# Binder design against the Leeuwenhoekiella TonB-like protein

The target is a TonB-like protein from Leeuwenhoekiella.

Target sequence: MVRNLVLLAFAVWVTGCKDIETKKVSSDTFLKEELKNLNMNEVEEYPSFASCDSIEGQDAVYECFKTELALNFQRQLSAKTIIVESELNDTIWLYLSISDLGDLKIEQTEIPDTIAKQLPQLEAWLKDSLDSLPKIYPAHKRGIPVKTMFKMPIVIQVE

Starting minibinder: DDDSYSPFEFELKLRFKKSDDSPLTFFYFEFEFKDDDNDKYKVKLEFDKEKGEVTIDFKDDNDKDLSEDFKEFIEFQAEKFKELL

Computed backbone of the complex, before any changes:
């Protein structure tokens, strides 16, 4: 009976050592999963374009990214032949993601009927406009590239 | 799910001037952003496709200038509108 108690105590210690090995492997896996989908408030490095590399300051680099993205939408829309029959004053919402490889995608759009009726091609034009963007360097946290998701309002006024 | 998407914290206004029932040729947009010191800047860009003109106006709330690098960046982006002519 006493010999069996010593063997049981040994088994408990061996079980504890196994946790060390699994912790090594699982900590890399868990870190990747925790960083899979981040809010822009959670990243340490914002997404950026190469054109922003000369800009100093983290917040200014992010403003540069947002500015280039917004101006690209404007330029691509300005290239279209747009005919509207009535005045417009409404807001659309774009729901976007940037993958950990820097791929930008419009996941969802919210286009009010007032705009959609007059500009039925608008969603397709916005999605196609992303092809004109240069490479995006994805957001990072702890030196790891991460997917991020953000929403963007665009006010459309035709007077 | 809206909560999974960060707000952009950047206002983009696309304004168009309608002239008859013909295609739009005048594009006016403004956007507003903050620098690191919380000063707000408005940038107004006008693109007139008929005249072939692009104009930019920079204004902040406190007469503080944008950095020269940021102004050069915006001017570079605005010059790309001339490629549409």
């Amino acid at each position: 009976m006493v010999r069996n108690l010593v063997l049981l105590a040994f088994a408990v210690w061996v079980t504890g050592c196994k946790d060390i090995e699994t912790k090594k492997v699982s900590s890399d896996t868990f870190l990747k999963e925790e960083l899979k989908n981040l809010n822009m408030n959670e990243v340490e490095e914002y997404p950026s374009f190469a054109s922003c590399d000369s800009i100093e300051g983290q917040d200014a680099v992010y403003e540069c990214f947002k500015t280039e993205l917004a101006l690209n939408f404007q330029r691509q829309l300005s290239a279209k032949t747009i005919i509207v029959e009535s005045e417009l004053n409404d807001t659309i919402w774009l729901y976007l993601s940037i993958s950990d490889l820097g791929d930008l995608k419009i996941e969802q759009t919210e286009i009010p009927d007032t705009i959609a009726k007059q500009l039925p091609q608008l969603e397709a034009w916005l999605k196609d406009s992303l092809d004109s963007l240069p490479k995006i360097y994805p957001a990072h946290k702890r030196g790891i590239p991460v997917k991020t998701m953000f929403k963007m309002p665009i006010v459309i006024q035709v007077e | 799910d809206d909560d999974s998407y960060s707000p952009f914290e950047f206002e983009l206004k696309l304004r168009f001037k309608k002239s008859d029932d013909s295609p739009l040729t005048f594009f006016y947009f403004e956007f507003e952003f903050k620098d690191d010191d919380n000063d707000k800047y408005k940038v107004k860009l006008e693109f007139d496709k008929e005249k072939g003109e692009v104009t930019i106006d920079f204004k902040d709330d406190n007469d503080k200038d944008l950095s020269e690098d940021f102004k050069e960046f915006i001017e570079f982006q605005a010059e790309k509108f001339k490629e549409l002519l």

All structures here are computed models, and the binding outcomes drawn from them are predictions, not measurements.

## 1. D3K

D3K leaves predicted binding about the same, so the starting design remains the incumbent. Neither aspartate nor lysine holds a lasting target contact at this binder loop position, which probably explains why reversing the charge matters so little.

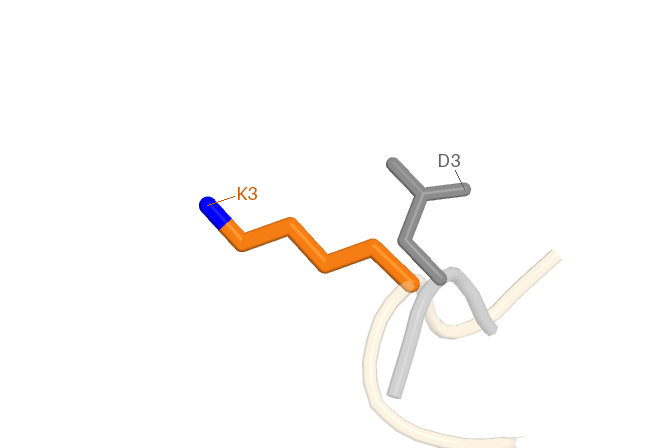
D3K, with no target residue near enough to draw; close-ups show the old side chain in gray, the new one in orange and target residues in blue. Only one of the repeated predictions is pictured each time, with dashes for its possible hydrogen bonds; the text follows the consensus of the predictions, so the two can differ.

## 2. L24P

L24P is predicted to weaken binding greatly. The binder's loop residue L24 rests against target I82, and their backbones share a hydrogen bond. Proline keeps neither interaction, plausibly because it lacks an amide hydrogen and restricts the loop's shape.

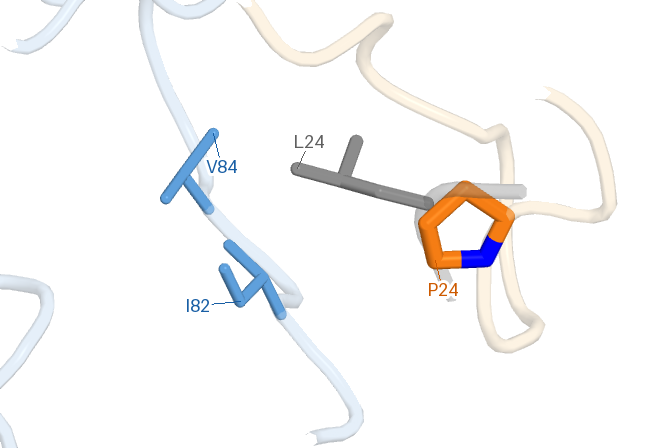
L24P beside target I82 and V84.

## 3. R15E

With R15E, predicted binding falls sharply. R15, on the binder's first strand, both touches and hydrogen-bonds to target Q157. Glutamate still touches it, but the bond is lost and the pose shifts. Repulsion from nearby target E159 may add to the cost.

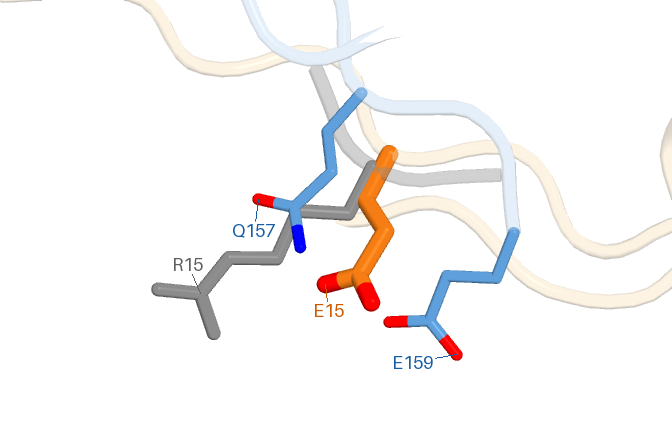
R15E with target Q157 and E159.

## 4. S6D and L24E

Together, S6D and L24E are predicted to weaken binding severely. In the incumbent's loops, S6 hydrogen-bonds to target N39 and the backbones of M40, M149 and K151, while L24 lies against target I82. The variant cannot be placed reliably, so its contacts are unknown. A carboxylate could be costly at either site, but the two effects cannot be separated.

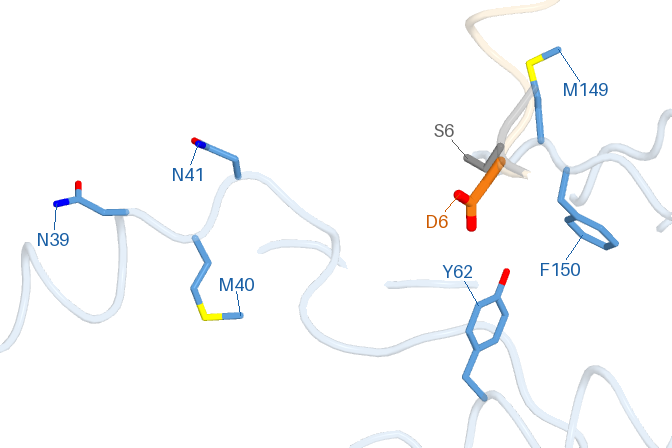
S6D among target N39, M40, N41, Y62, M149 and F150.

## 5. K80N

K80N makes predicted binding much weaker. K80, on the binder's helix, lies against target R75, so removing its like charge might seem helpful. However, asparagine loses touch with the target, and binder Q77 loses its contact with target E68 and its backbone hydrogen bond to R75. Lysine's long chain apparently contributes more than its charge costs.

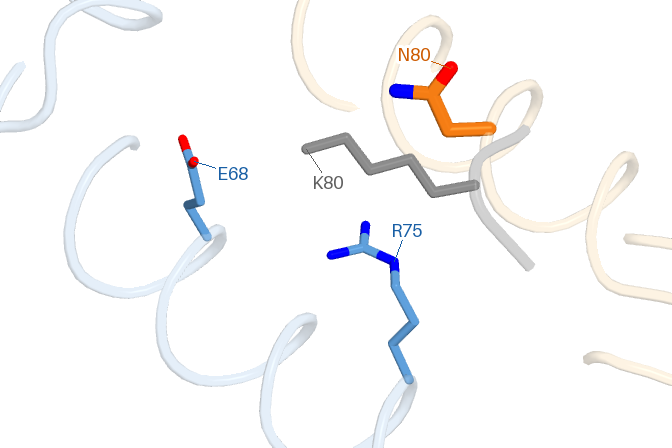
K80N near target E68 and R75.

## 6. F27L

A large loss of predicted binding follows F27L. From the binder's second strand, F27 reaches target S78, whereas leucine makes no persistent contact. Binder F47 and K49 also lose their interactions with S78, suggesting that the larger ring helps seat this whole patch.

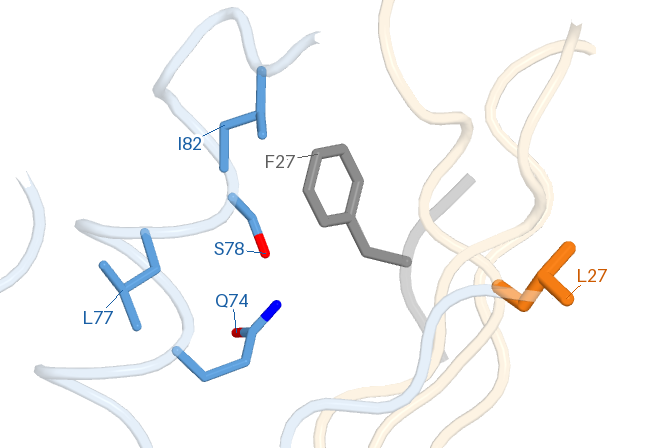
F27L with target Q74, L77, S78 and I82.

## 7. F29E

F29E is predicted to weaken binding drastically. F29, also on the binder's second strand, sits against L71 and Q74 of a target helix. The variant yields no trustworthy complex, but a likely explanation is that glutamate removes nonpolar packing and puts a charge where water has poor access.

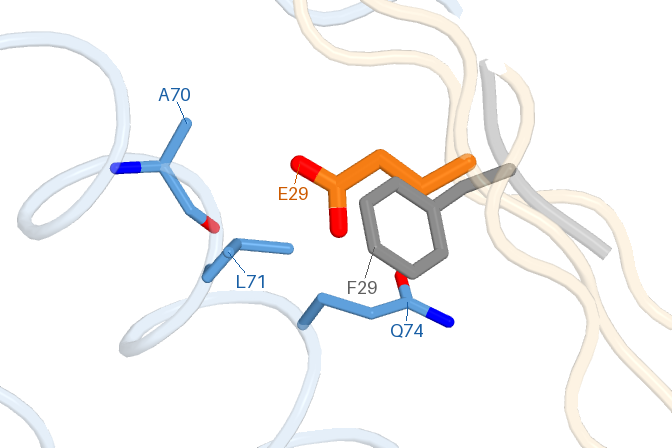
F29E, overlaid on the incumbent's pose, with target A70, L71 and Q74.

## 8. D2N

Predicted binding hardly moves with D2N, and the change is not kept. Aspartate in this binder loop only grazes target Y95, while asparagine settles against it. That gain may be offset by losses elsewhere, including a hydrogen bond between binder Q77 and target R75.

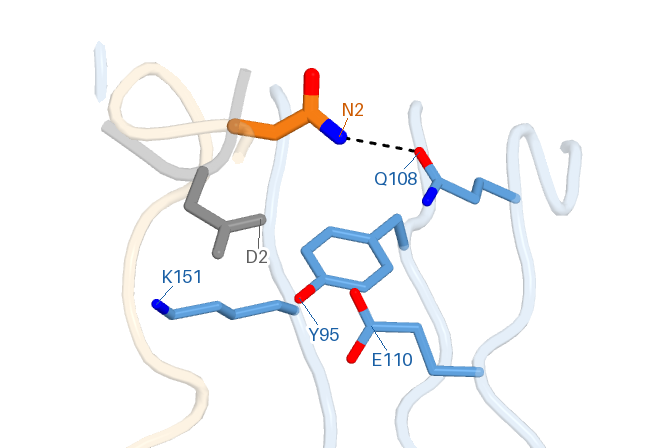
D2N near target Y95, Q108, E110 and K151.

## 9. L12V and F27T

Combining L12V with F27T is predicted to weaken binding greatly. On the binder's first strand, L12 fits against target A70, M152 and I154 and pairs with the backbone of V155; binder F27 meets target S78. Both replacements are smaller and may leave gaps, though the variant's placement is too uncertain to show this. Given trial 6, losing the ring could be enough, so the effect of L12V remains unknown.

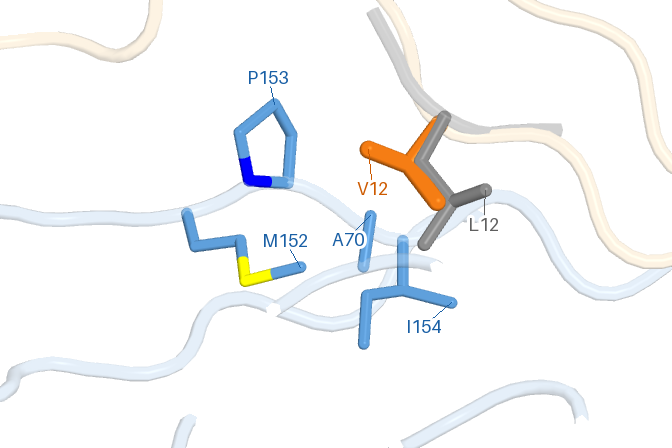
L12V beside target A70, M152, P153 and I154.

## 10. P23N and F33L

The pair P23N and F33L weakens predicted binding. The binder's loop residue P23 rests on target T81 and I83, whereas asparagine only brushes T81 and I82. On the second strand, leucine preserves the contact of binder F33 with target E63. The loop therefore looks the likelier cause, but neither change is tested alone.

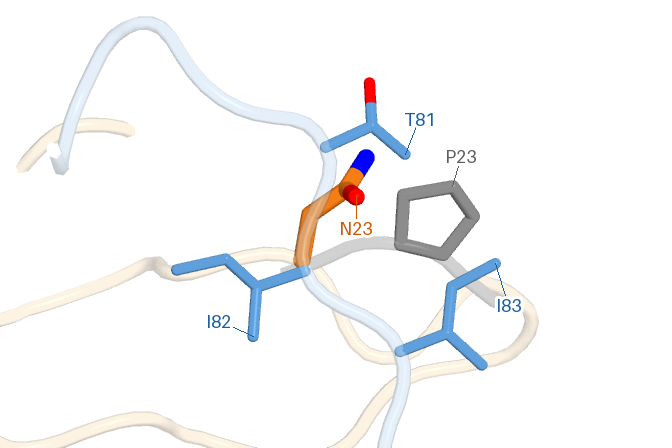
P23N alongside target T81, I82 and I83.

## 11. F16K and F81Q

F16K with F81Q gives far weaker predicted binding. On the binder's first strand, F16 touches target V158 and forms backbone hydrogen bonds with Q157 and E159. On the binder's helix, F81 covers target L71, Q74 and R75. No dependable pose emerges, plausibly because polar side chains replace aromatic packing in both places.

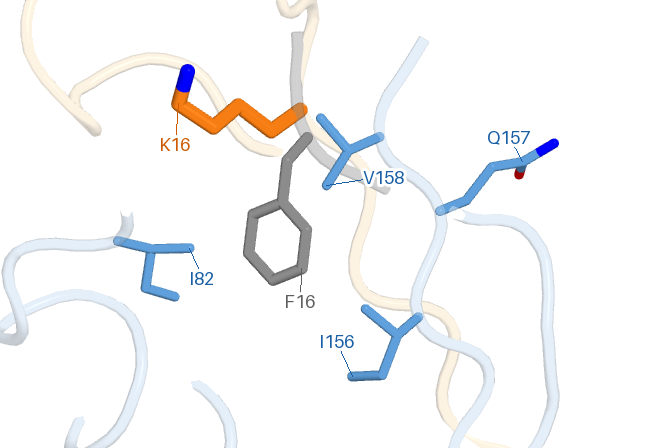
F16K with target I82, I156, Q157 and V158.

## 12. R15S

R15S is predicted to weaken binding, though less than R15E. Serine on this binder strand still hydrogen-bonds to target Q157 but no longer lies against it, the reverse of glutamate. Arginine may do better because it supplies both interactions.

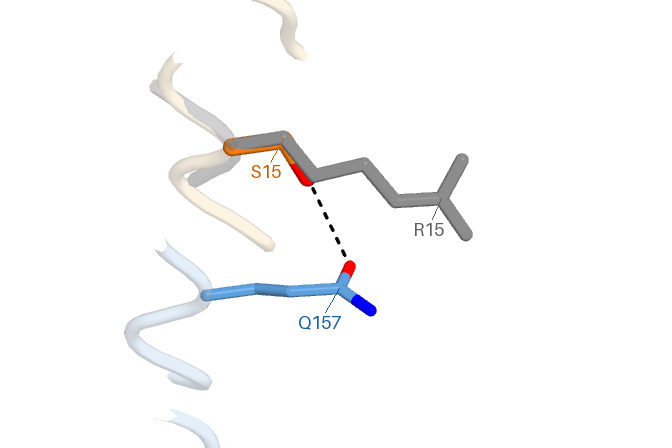
R15S next to target Q157.

## 13. F10W and F73L

Predicted binding drops steeply with F10W and F73L. In the binder's loop, tryptophan retains contacts with target K66, T67 and A70 and adds a hydrogen bond to E63. On the binder's helix, leucine keeps target C64 and gains E63, but gives up S51, C52, T67 and E68. The lost packing may outweigh the new bond, or the bulkier tryptophan may itself disturb the fit.

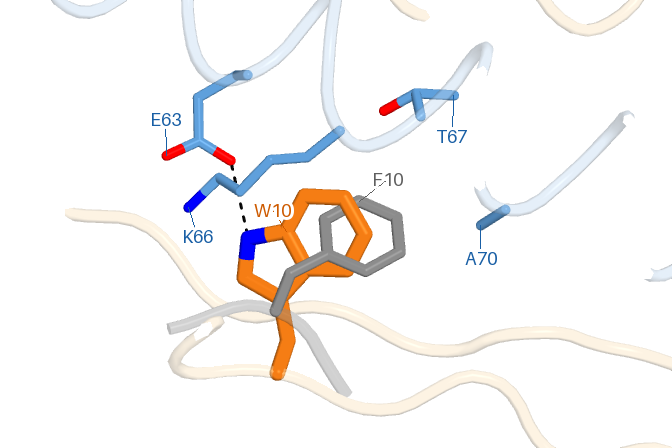
F10W among target E63, K66, T67 and A70.

## 14. S6N

S6N has essentially no effect on predicted binding and is not retained. Asparagine in this binder loop loses the interactions with target N39, M40 and F150 but preserves backbone pairing with M149 and K151. That pairing may matter more than serine's side chain.

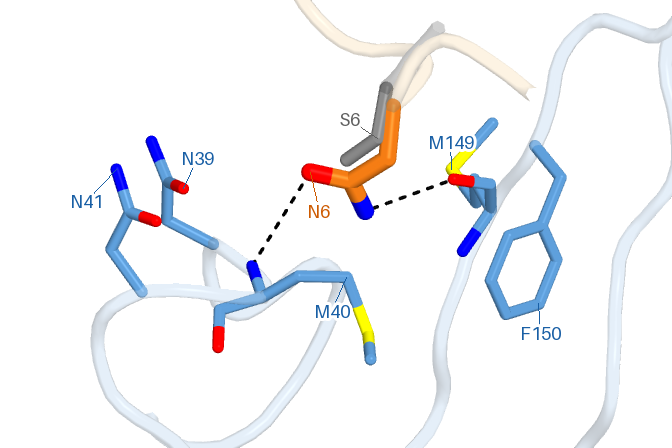
S6N with target N39, M40, N41, M149 and F150.

## 15. E9R

E9R is predicted to bind about as well as the incumbent, which is still the starting design. The binder's loop residue E9 has a backbone hydrogen bond with target K66, while arginine only skims that lysine. With no salt bridge to break, the charge here seems to count for little.

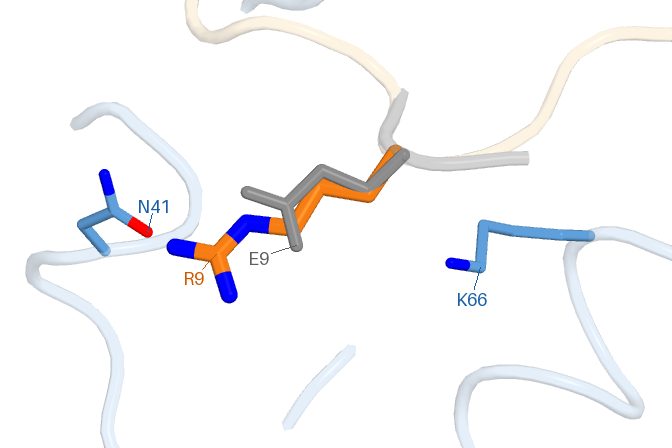
E9R near target N41 and K66.

## 16. D21P

D21P is predicted to strengthen binding, and the variant becomes the incumbent. Aspartate in this binder loop only grazes target I83, and proline is in similarly faint contact with T81, I82 and I83, so local contacts do not explain the gain.

The pose shifts, however. Binder P7, F10 and F16 gain contacts with target K151, M152 and I82, respectively, while binder S6 loses some hydrogen bonding and F10 leaves target T67. Proline may stiffen the loop in a shape that favors this arrangement.

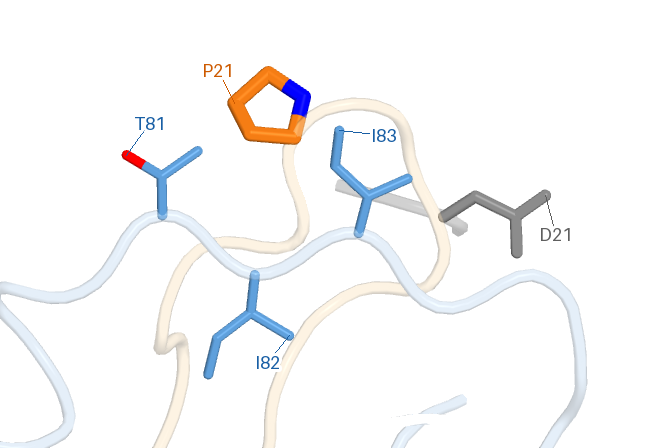
D21P with target T81, I82 and I83, the old binder overlaid on the new pose.

## 17. L12M and F29M

Adding L12M and F29M to the D21P incumbent strengthens predicted binding, and both changes are kept. On the binder's first strand, M12 preserves leucine's contacts with target A70 and I154 and its backbone pairing with V155. On the second, the incumbent's F29 touches target T67 and A70, while M29 touches only T67.

The pose shifts again: binder F10 gains target A70, binder F16 gains target L77 and S78, and binder K18 leaves target S86, E87 and V158. Flexible, nonpolar methionines may let the neighboring rings settle better, but neither change can be credited alone.

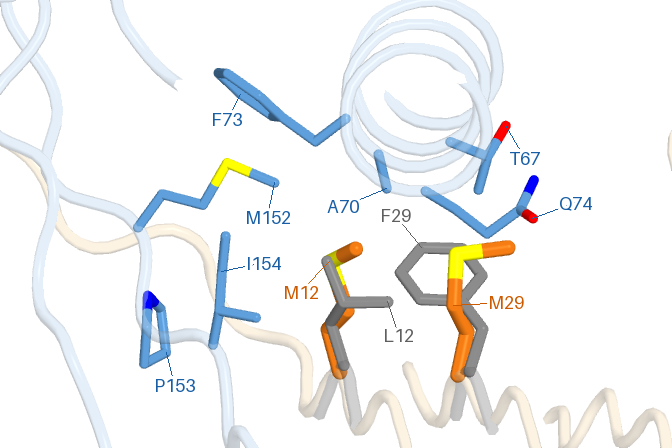
L12M and F29M amid target T67, A70, F73, Q74, M152, P153 and I154.

## The resulting design and what the target wants

The best design carries D21P, L12M and F29M and is predicted to bind far more strongly than the start.

Final sequence: DDDSYSPFEFEMKLRFKKSDPSPLTFFYMEFEFKDDDNDKYKVKLEFDKEKGEVTIDFKDDNDKDLSEDFKEFIEFQAEKFKELL

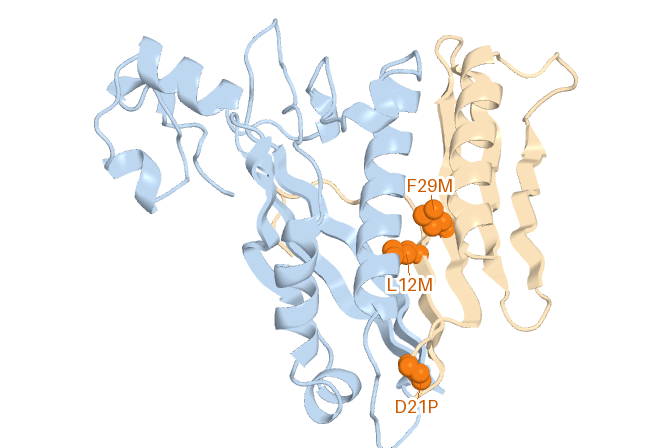
The whole final complex, with the target in pale blue, the binder in pale orange and the side chains changed by D21P, L12M and F29M as orange spheres.

The predictions favor a binder whose backbone pairs along the target's M149 to E159 strand, here through S6, F8, M12, L14, F16 and K18. Nonpolar side chains at binder positions 8, 10, 12, 14 and 16 fill the space between that strand and the adjacent target helix. At binder position 15, arginine does better than serine or glutamate beside target Q157.

Along the target helix from E63 to S78, the models favor large hydrophobic side chains, supplied by binder F27, M29, F31, F33, F73, F76 and F81. They also prefer lysine to the shorter asparagine at binder position 80. In the binder loop near target I82, proline is favored at 21 but disfavored at 24.

The predictions argue against acidic residues at binder positions 15 and 29 and against shrinking F27, while positions 2, 3, 6 and 9 tolerate the single polar changes tried. These penalties and tolerances come from the starting design and may differ in the final pose.